# Changing a nanobody's interface with tRNA 2-thiouridine synthesizing protein A

Target, tRNA 2-thiouridine synthesizing protein A from Micrococcales: MTVHIDGGDLGCARLLVLLRDRARELAPGTVVHLTTSDPVAPVDLPAWCRLTGHRYLGPVPDGPPPATYAVEVVAGARATDPERPWHLAAGGAADG

Starting nanobody (numbered sequentially, not by an antibody scheme): QVQLQESGGGLVQPGGSLRLSCAASGFTISKYVMSWVRQAPGEGREWVSDIFASGGLIFYADSVKGRFTIARDNVKNTLYLLMDSLKSDDTAVYYCAREKPDSYSEGDDRYAHWGQGTQVTVSS

In silico complex, binder last:
């Protein structure tokens, strides 16, 4: 199953928050195609996937412009903290 | 050419503080994910902290959260690690590293460039 997110002109930090929220709702194995104009997406997105445990699949060659990247939702991946989006969530309790 | 040069390591008592610096040249640090990684004697490398290109998003390993602070000075093109409440378990060589863009790697191969490292020793 493939889900498409149009990130438009949103900065990558906001795109990562959007991706976090959508990934929480999606079944494991779902592929998310994220379309974005932010040139740092291929820089930050792989690192975010590594930190959360989701799988970075890379650019989608035939995806919508200006650039589209694919991420696979992985079961048991760590979410970022909803109250502090700059920190990894720990076992369902916020760390400070 | 890309270079990373760590400094600021040393010997410190438990509970003490240190500030590590990583001077970068040949690239703009704010355009990359920059990392601190440490290696204790006889151990594998352990990720410590990241600062992301966009918005300066910051992440820490659970082992250092609340005690260490990563920071970036874009004018000086320098990465910092402020270490407080140091413990003997923090003894390691600390490396500054730059992640490859568009990386699929999960291990040390995700880093394109490494510094030479700076030794931190926490000893009573």
């Amino acid at each position: 199953m493939t889900v498409h997110i149009d990130g438009g002109d949103l900065g990558c930090a906001r795109l990562l928050v959007l991706l976090r929220d959508r990934a929480r709702e999606l079944a494991p194995g779902t592929v998310v195609h994220l379309t974005t104009s932010d040139p740092v997406a291929p820089v930050d997105l792989p690192a975010w996937c590594r930190l959360t445990g989701h799988r970075y699949l890379g650019p989608v060659p035939d995806g919508p412009p200006p650039a589209t990247y694919a991420v696979e939702v992985v079961a048991g991946a760590r979410a970022t903290d909803p109250e502090r989006p700059w920190h990894l969530a720990a076992g369902g309790a916020a760390d400070g | 050419q890309v270079q990373l040069q760590e400094s600021g390591g040393g010997l410190v008592q438990p509970g003490g503080s240190l500030r590590l610096s990583c001077a970068a040249s040949g690239f703009t640090i704010s355009k990359y994910v920059m990392s601190w990684v440490r290696q204790a004697p006889g151990e594998g490398r352990e990720w410590v902290s990241d600062i992301f290109a966009s918005g300066g998003l910051i992440f820490y390993a659970d082992s250092v959260k609340g005690r260490f602070t990563i920071a970036r000075d874009n004018v000086k093109n320098t990465l910092y690690l402020l270490m407080d409440s140091l413990k003997s378990d923090d003894t390691a060589v600390y490396y500054c590293a730059r992640e490859k863009p568009d990386s699929y790697s999960e291990g040390d191969d995700r880093y394109a460039h490494w510094g030479q490292g700076t030794q931190v020793t926490v000893s009573s």

All structures and changes in binding here were predicted, not measured.

## CDR2 and the surrounding loops

For D50I+F52R+R110S, the model expected binding to fall sharply. Binder F52 had nestled among target L16, D44, A47, W48 and L51, a mostly nonpolar patch ill suited to arginine. Binder D50 had only grazed target L51, while binder R110 lay against the like-charged target R50. Any relief of that repulsion was evidently not enough, and the variant had no reliable pose.

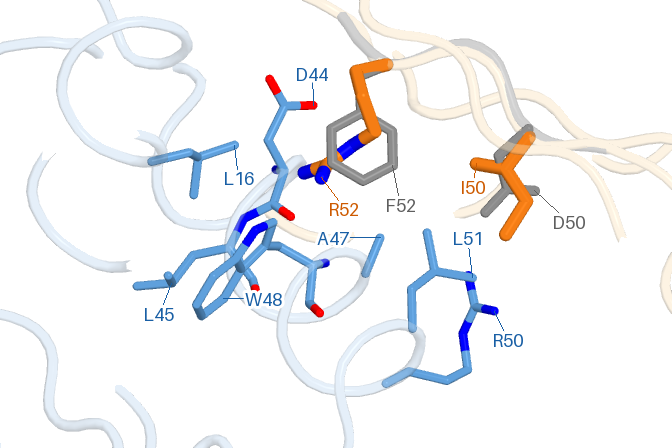
F52R and D50I laid onto the baseline pose near target W48 and L51, with old side chains gray, new ones orange and target residues blue. Each close-up shows one of several predicted models, with close polar atoms joined by dashes; a bond that most other predictions lack is treated as absent in the text.

Probably, A53Y+I58W left the binder holding the target far less tightly. Binder A53 had touched target V40 and hydrogen-bonded through its backbone to target D44, whereas binder I58 had no stable contact. Tyrosine may have crowded that close approach, although the variant could not be placed well enough to tell.

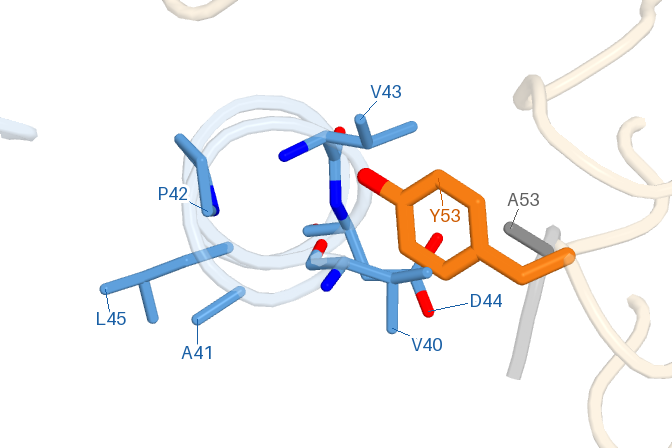
A53Y laid onto the baseline pose beside target V40, V43 and D44.

It would seem that L57S+I58T left predicted affinity lower. Of the two residues, only binder L57 had made a steady contact, against target A13. The new pose was uncertain, but a small, polar serine would offer that alanine less nonpolar surface.

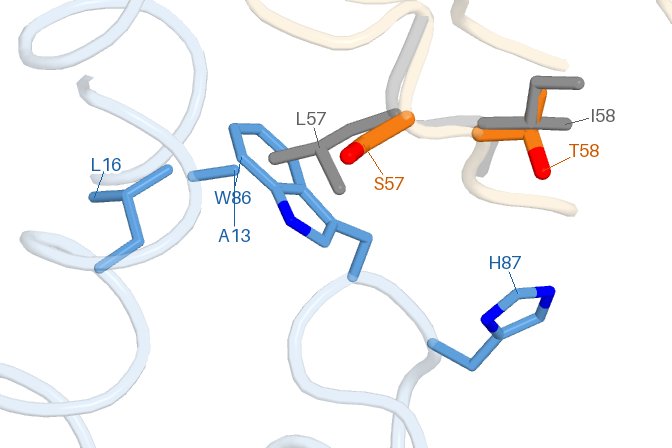
L57S and I58T near target A13, L16 and W86.

For A53H+F59Q+R110Q, the model expected a steep drop in binding. Histidine added bulk where binder A53 had met target V40, and glutamines replaced the F59 ring against target L51 and the arginine beside target R50. Crowding and lost hydrophobic contact were both plausible causes, with no dependable pose to distinguish them.

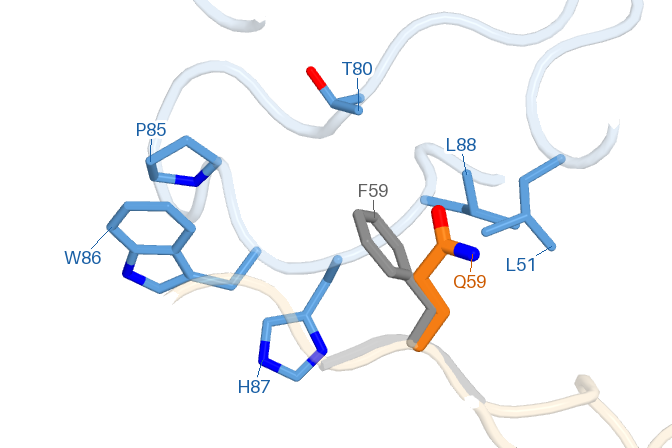
F59Q laid onto the baseline pose near target L51, W86 and H87.

Y32R+F52M+S54K+Y104W probably made binding much weaker, by the model's estimate. Binder S54 had touched target C12 and hydrogen-bonded to target D44 and the A13 backbone, a compact arrangement that lysine would struggle to copy. The variant also lost the F52 ring, changed a light contact with target V43 and enlarged binder Y104, which had lain along target Y56, L57 and G58. No convincing pose emerged.

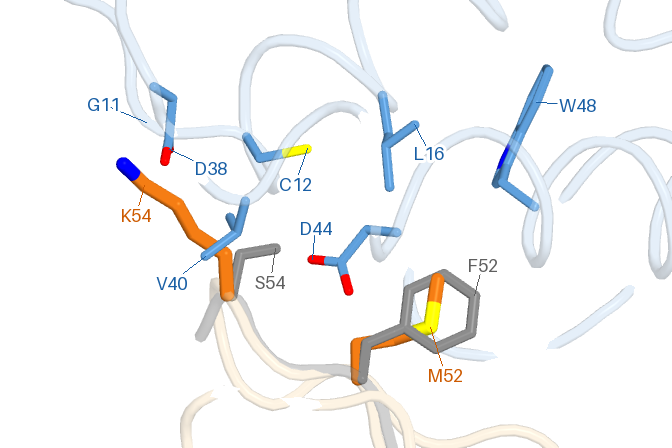
F52M and S54K laid onto the baseline pose near target C12, D44 and W48.

It would seem that K31N+L57V+F59H+E99R left modelled affinity far lower. Binder E99 had formed a salt bridge with target R50, so arginine could have turned attraction into repulsion. The other changes altered residues that brushed target V43 or rested on target A13 and L51. With the pose unresolved, none could be singled out.

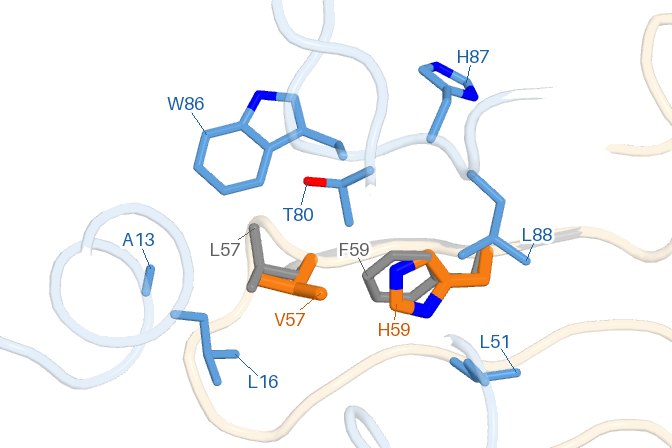
F59H and L57V laid onto the baseline pose near target A13, L51 and W86.

For V33Y+R110G, binding was expected to fall a long way. Binder V33 had fitted against V43 and A47 on a target helix, where tyrosine may have been too large. Glycine removed the side chain lying against target R50 and may have loosened CDR3. Neither idea could be checked against a trustworthy pose.

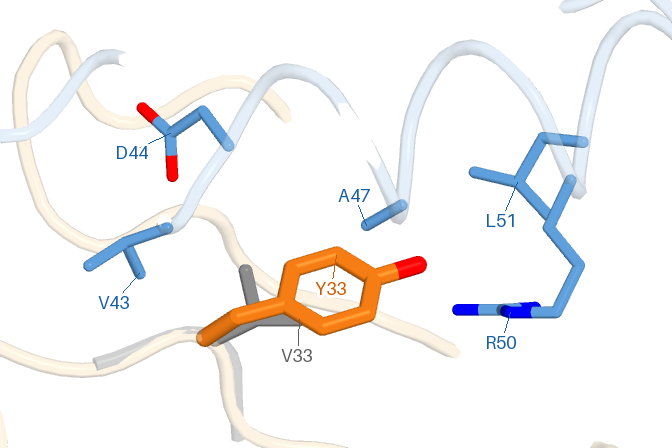
V33Y laid onto the baseline pose beside target V43 and A47.

Probably, D50S+A53G+S54D+F59M left the binder much more weakly bound in the model. S54D put a carboxylate where serine had hydrogen-bonded to target D44, inviting repulsion. The other changes removed the methyl group against target V40 and reshaped two residues by target L51. The resulting placement was unreliable.

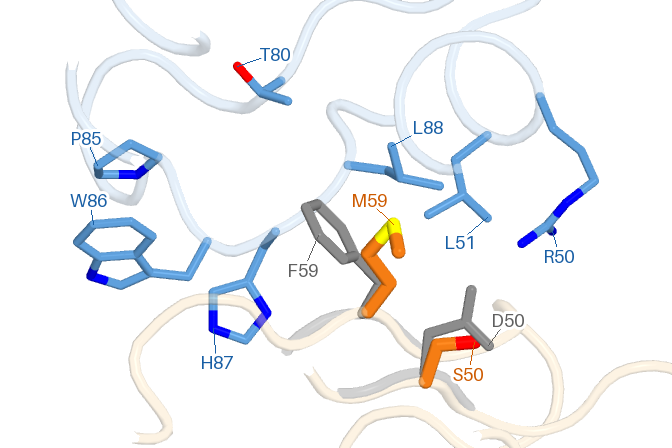
F59M and D50S laid onto the baseline pose near target R50, L51 and W86.

A53R+L57W appeared to leave predicted affinity far lower. Both changes added bulk, beside target V40 and A13 respectively, and no clear pose resulted. Tyrosine, histidine, glycine and arginine at binder position 53 had now all accompanied large losses, suggesting a spot sized for alanine, though none was tested alone. The starting design remained the baseline.

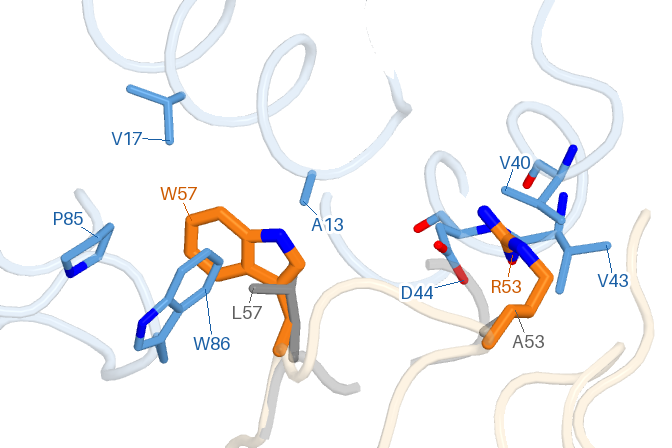
L57W and A53R laid onto the baseline pose near target A13, V40 and D44.

## CDR3 and its neighbours around target R50

For I58T+S103Y, the model expected binding to rise, and this variant became the baseline. Binder S103 had only skimmed target P46 and Y56. Tyrosine reached target C49, R50, R55 and Y56 and hydrogen-bonded to the target H54 backbone. The pose shifted, and binder Y104 lost its packing and hydrogen bond with target L57. Binder position 58 had no stable contact before or after, so the tyrosine offered the more visible explanation, but it was not isolated.

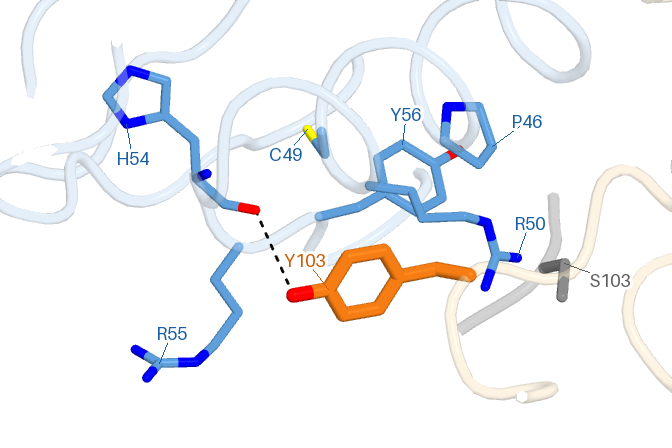
S103Y among target C49, R50, H54, R55 and Y56.

Probably, E99Q+Y103S+Y104T tightened modelled binding further, and all three changes were carried forward. In the shifted baseline, binder E99 had hardly reached target R50, whereas glutamine hydrogen-bonded to it. The restored S103 gave up the tyrosine's broad packing but made a backbone hydrogen bond to the same arginine. Binder T104 settled against target Y56, which Y104 had by then only brushed. A large ring at position 103 was thus dispensable, perhaps because the loop now fitted more closely around target R50.

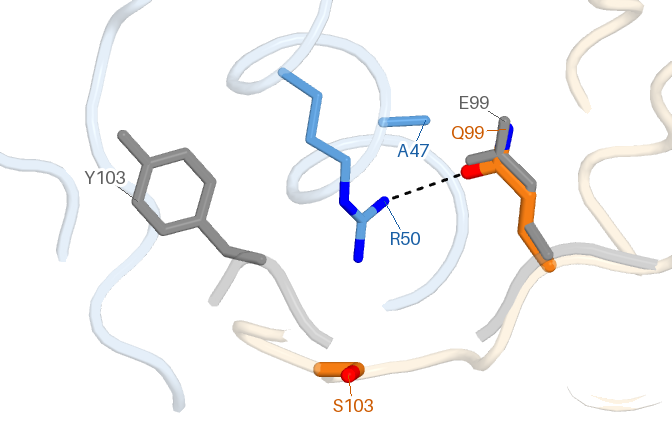
Y103S and E99Q near target A47 and R50, with the old binder laid onto the new pose.

It would seem that Y32F+V33R+D102M left computed affinity far lower, so the baseline stood. Binder D102 had contacted target P42 and P59, with a hydrogen bond to target Y56 and a backbone one to P42. Methionine lacked its carboxylate, while V33R put a long, charged chain against nonpolar target V43 and A47. Binder Y32 had been only marginally involved. The variant had no dependable pose.

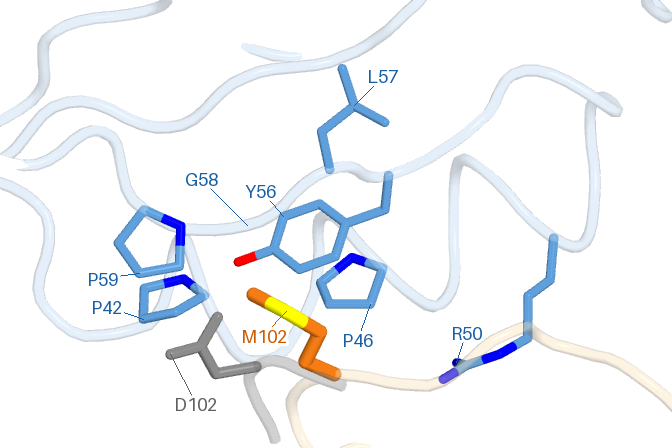
D102M laid onto the baseline pose near target P42, Y56 and P59.

## Across the CDR2 and CDR3 contacts

For I29V+L57I+K100R+S105E, the model expected stronger binding, making this the new baseline. The contacts did not explain the gain. Binder I57 rested on target A13 and W86 as leucine had, and V29 still made no stable contact. Binder R100 only grazed target R50, like the lysine before it, and E105 kept the backbone hydrogen bond to that arginine. A negative charge nearby might have helped, but no salt bridge appeared.

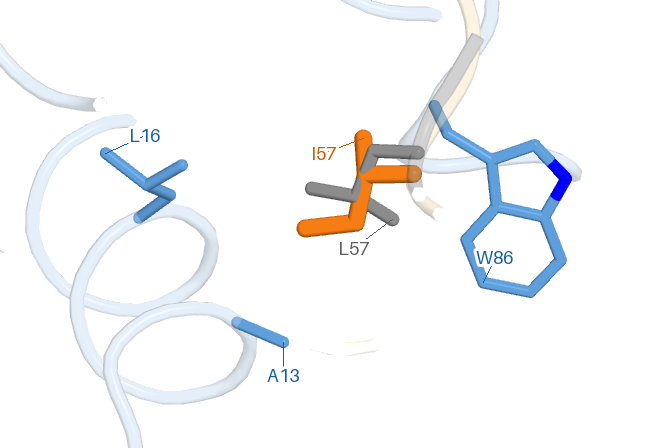
L57I beside target A13, L16 and W86.

Probably, F52L+D102H+D109E left the binder holding on far less tightly in the model. Binder L52 retained contact with target D44 but lost target L16, A47, W48 and L51. Binder H102 kept its hold on target P42 but lost target P59 and the hydrogen bond to Y56. Position 109 made no steady contact either way. Elsewhere, binder D50 moved against target L51, and binder F59 lost target H87.

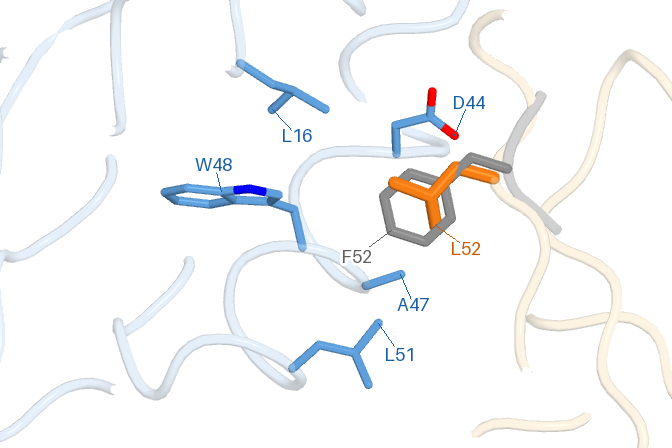
F52L among target L16, D44, A47, W48 and L51.

It would seem that F52L+D102H, made on the same baseline, also left predicted affinity far lower, so the loss did not require D109E. Binder L52 reached only target D44 and W48, and H102 again lacked the bond to target Y56. Binder D50 again met target L51, while F59 lost both target W86 and H87. Leucine apparently could not cover the patch as phenylalanine had, though either change, or both, could have caused the drop.

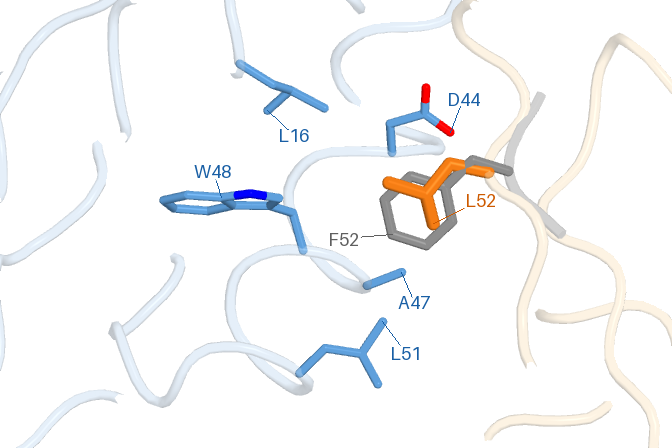
F52L with target L16, D44, W48 and L51 in view.

For K31D+S54V+I57L+F59L, the model expected binding to fall steeply. Binder F59 had spanned target L51, W86, H87 and L88, a wide surface for leucine to cover, and valine lacked the hydroxyl that S54 had offered target D44. These seemed likelier causes than restoring the starting leucine at binder position 57 or changing K31, which had scarcely met target V43. The pose was too uncertain to confirm this.

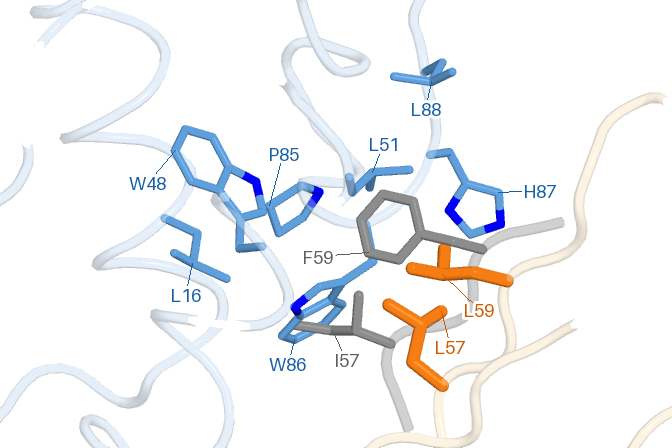
F59L and I57L near target L51, W86, H87 and L88.

Probably, F52H+A53Y+D102Q weakened modelled binding greatly, and the baseline was kept. Histidine offered a smaller, more polar ring to the patch around target W48, tyrosine added bulk by target V40, and glutamine lengthened and neutralized the side chain bonded to target Y56. No reliable pose showed which mattered most.

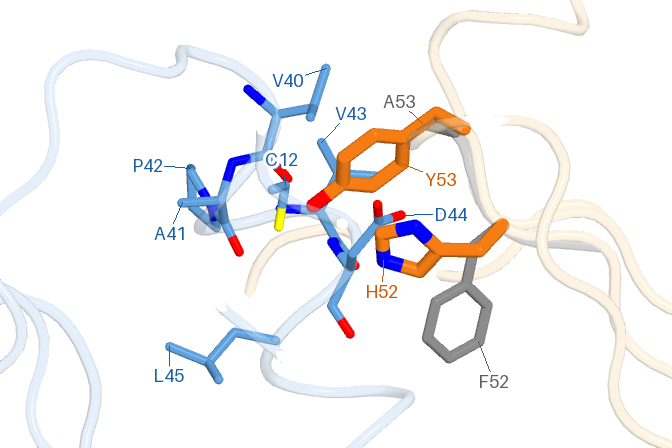
F52H and A53Y laid onto the baseline pose near target C12, V40 and D44.

## The whole interface

The best design carried I29V+L57I+I58T+E99Q+K100R+Y104T+S105E. It was predicted to bind far better than the start, with moderate confidence in its interface.

Its sequence: QVQLQESGGGLVQPGGSLRLSCAASGFTVSKYVMSWVRQAPGEGREWVSDIFASGGITFYADSVKGRFTIARDNVKNTLYLLMDSLKSDDTAVYYCARQRPDSTEEGDDRYAHWGQGTQVTVSS

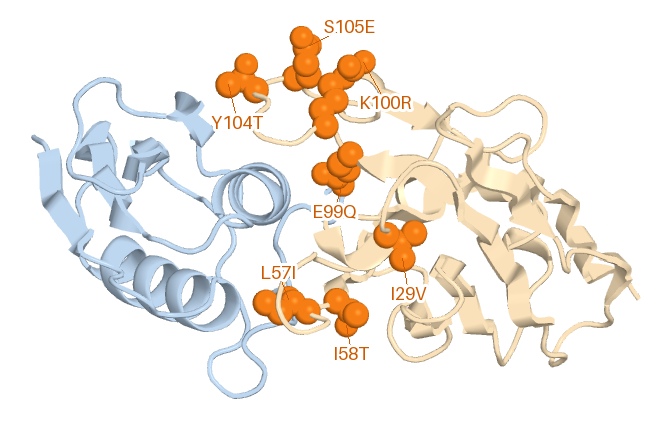
The final complex, with the target pale blue, the binder pale orange and side chains that differ from the start as orange spheres.

The predictions favored keeping the aromatic core of CDR2: binder F52 against target L16, A47, W48 and L51, and binder F59 across target L51, W86, H87 and L88. Around that core, they favored small residues at binder V33 and A53, the S54 hydroxyl for target D44, and a branched nonpolar residue such as binder I57 against target A13 and W86.

In CDR3, they favored binder D102 bonded to target P42 and Y56, a compact T104 against that tyrosine, and hydrogen bonds to target R50 from the Q99 side chain and the backbones of S103 and E105.

They disfavored variants that replaced either phenylalanine, S54 or D102, put bulky or charged residues at binder positions 33 and 53, or placed arginine at position 99 opposite target R50. Every variant combined changes, so these preferences for individual positions remain inferences.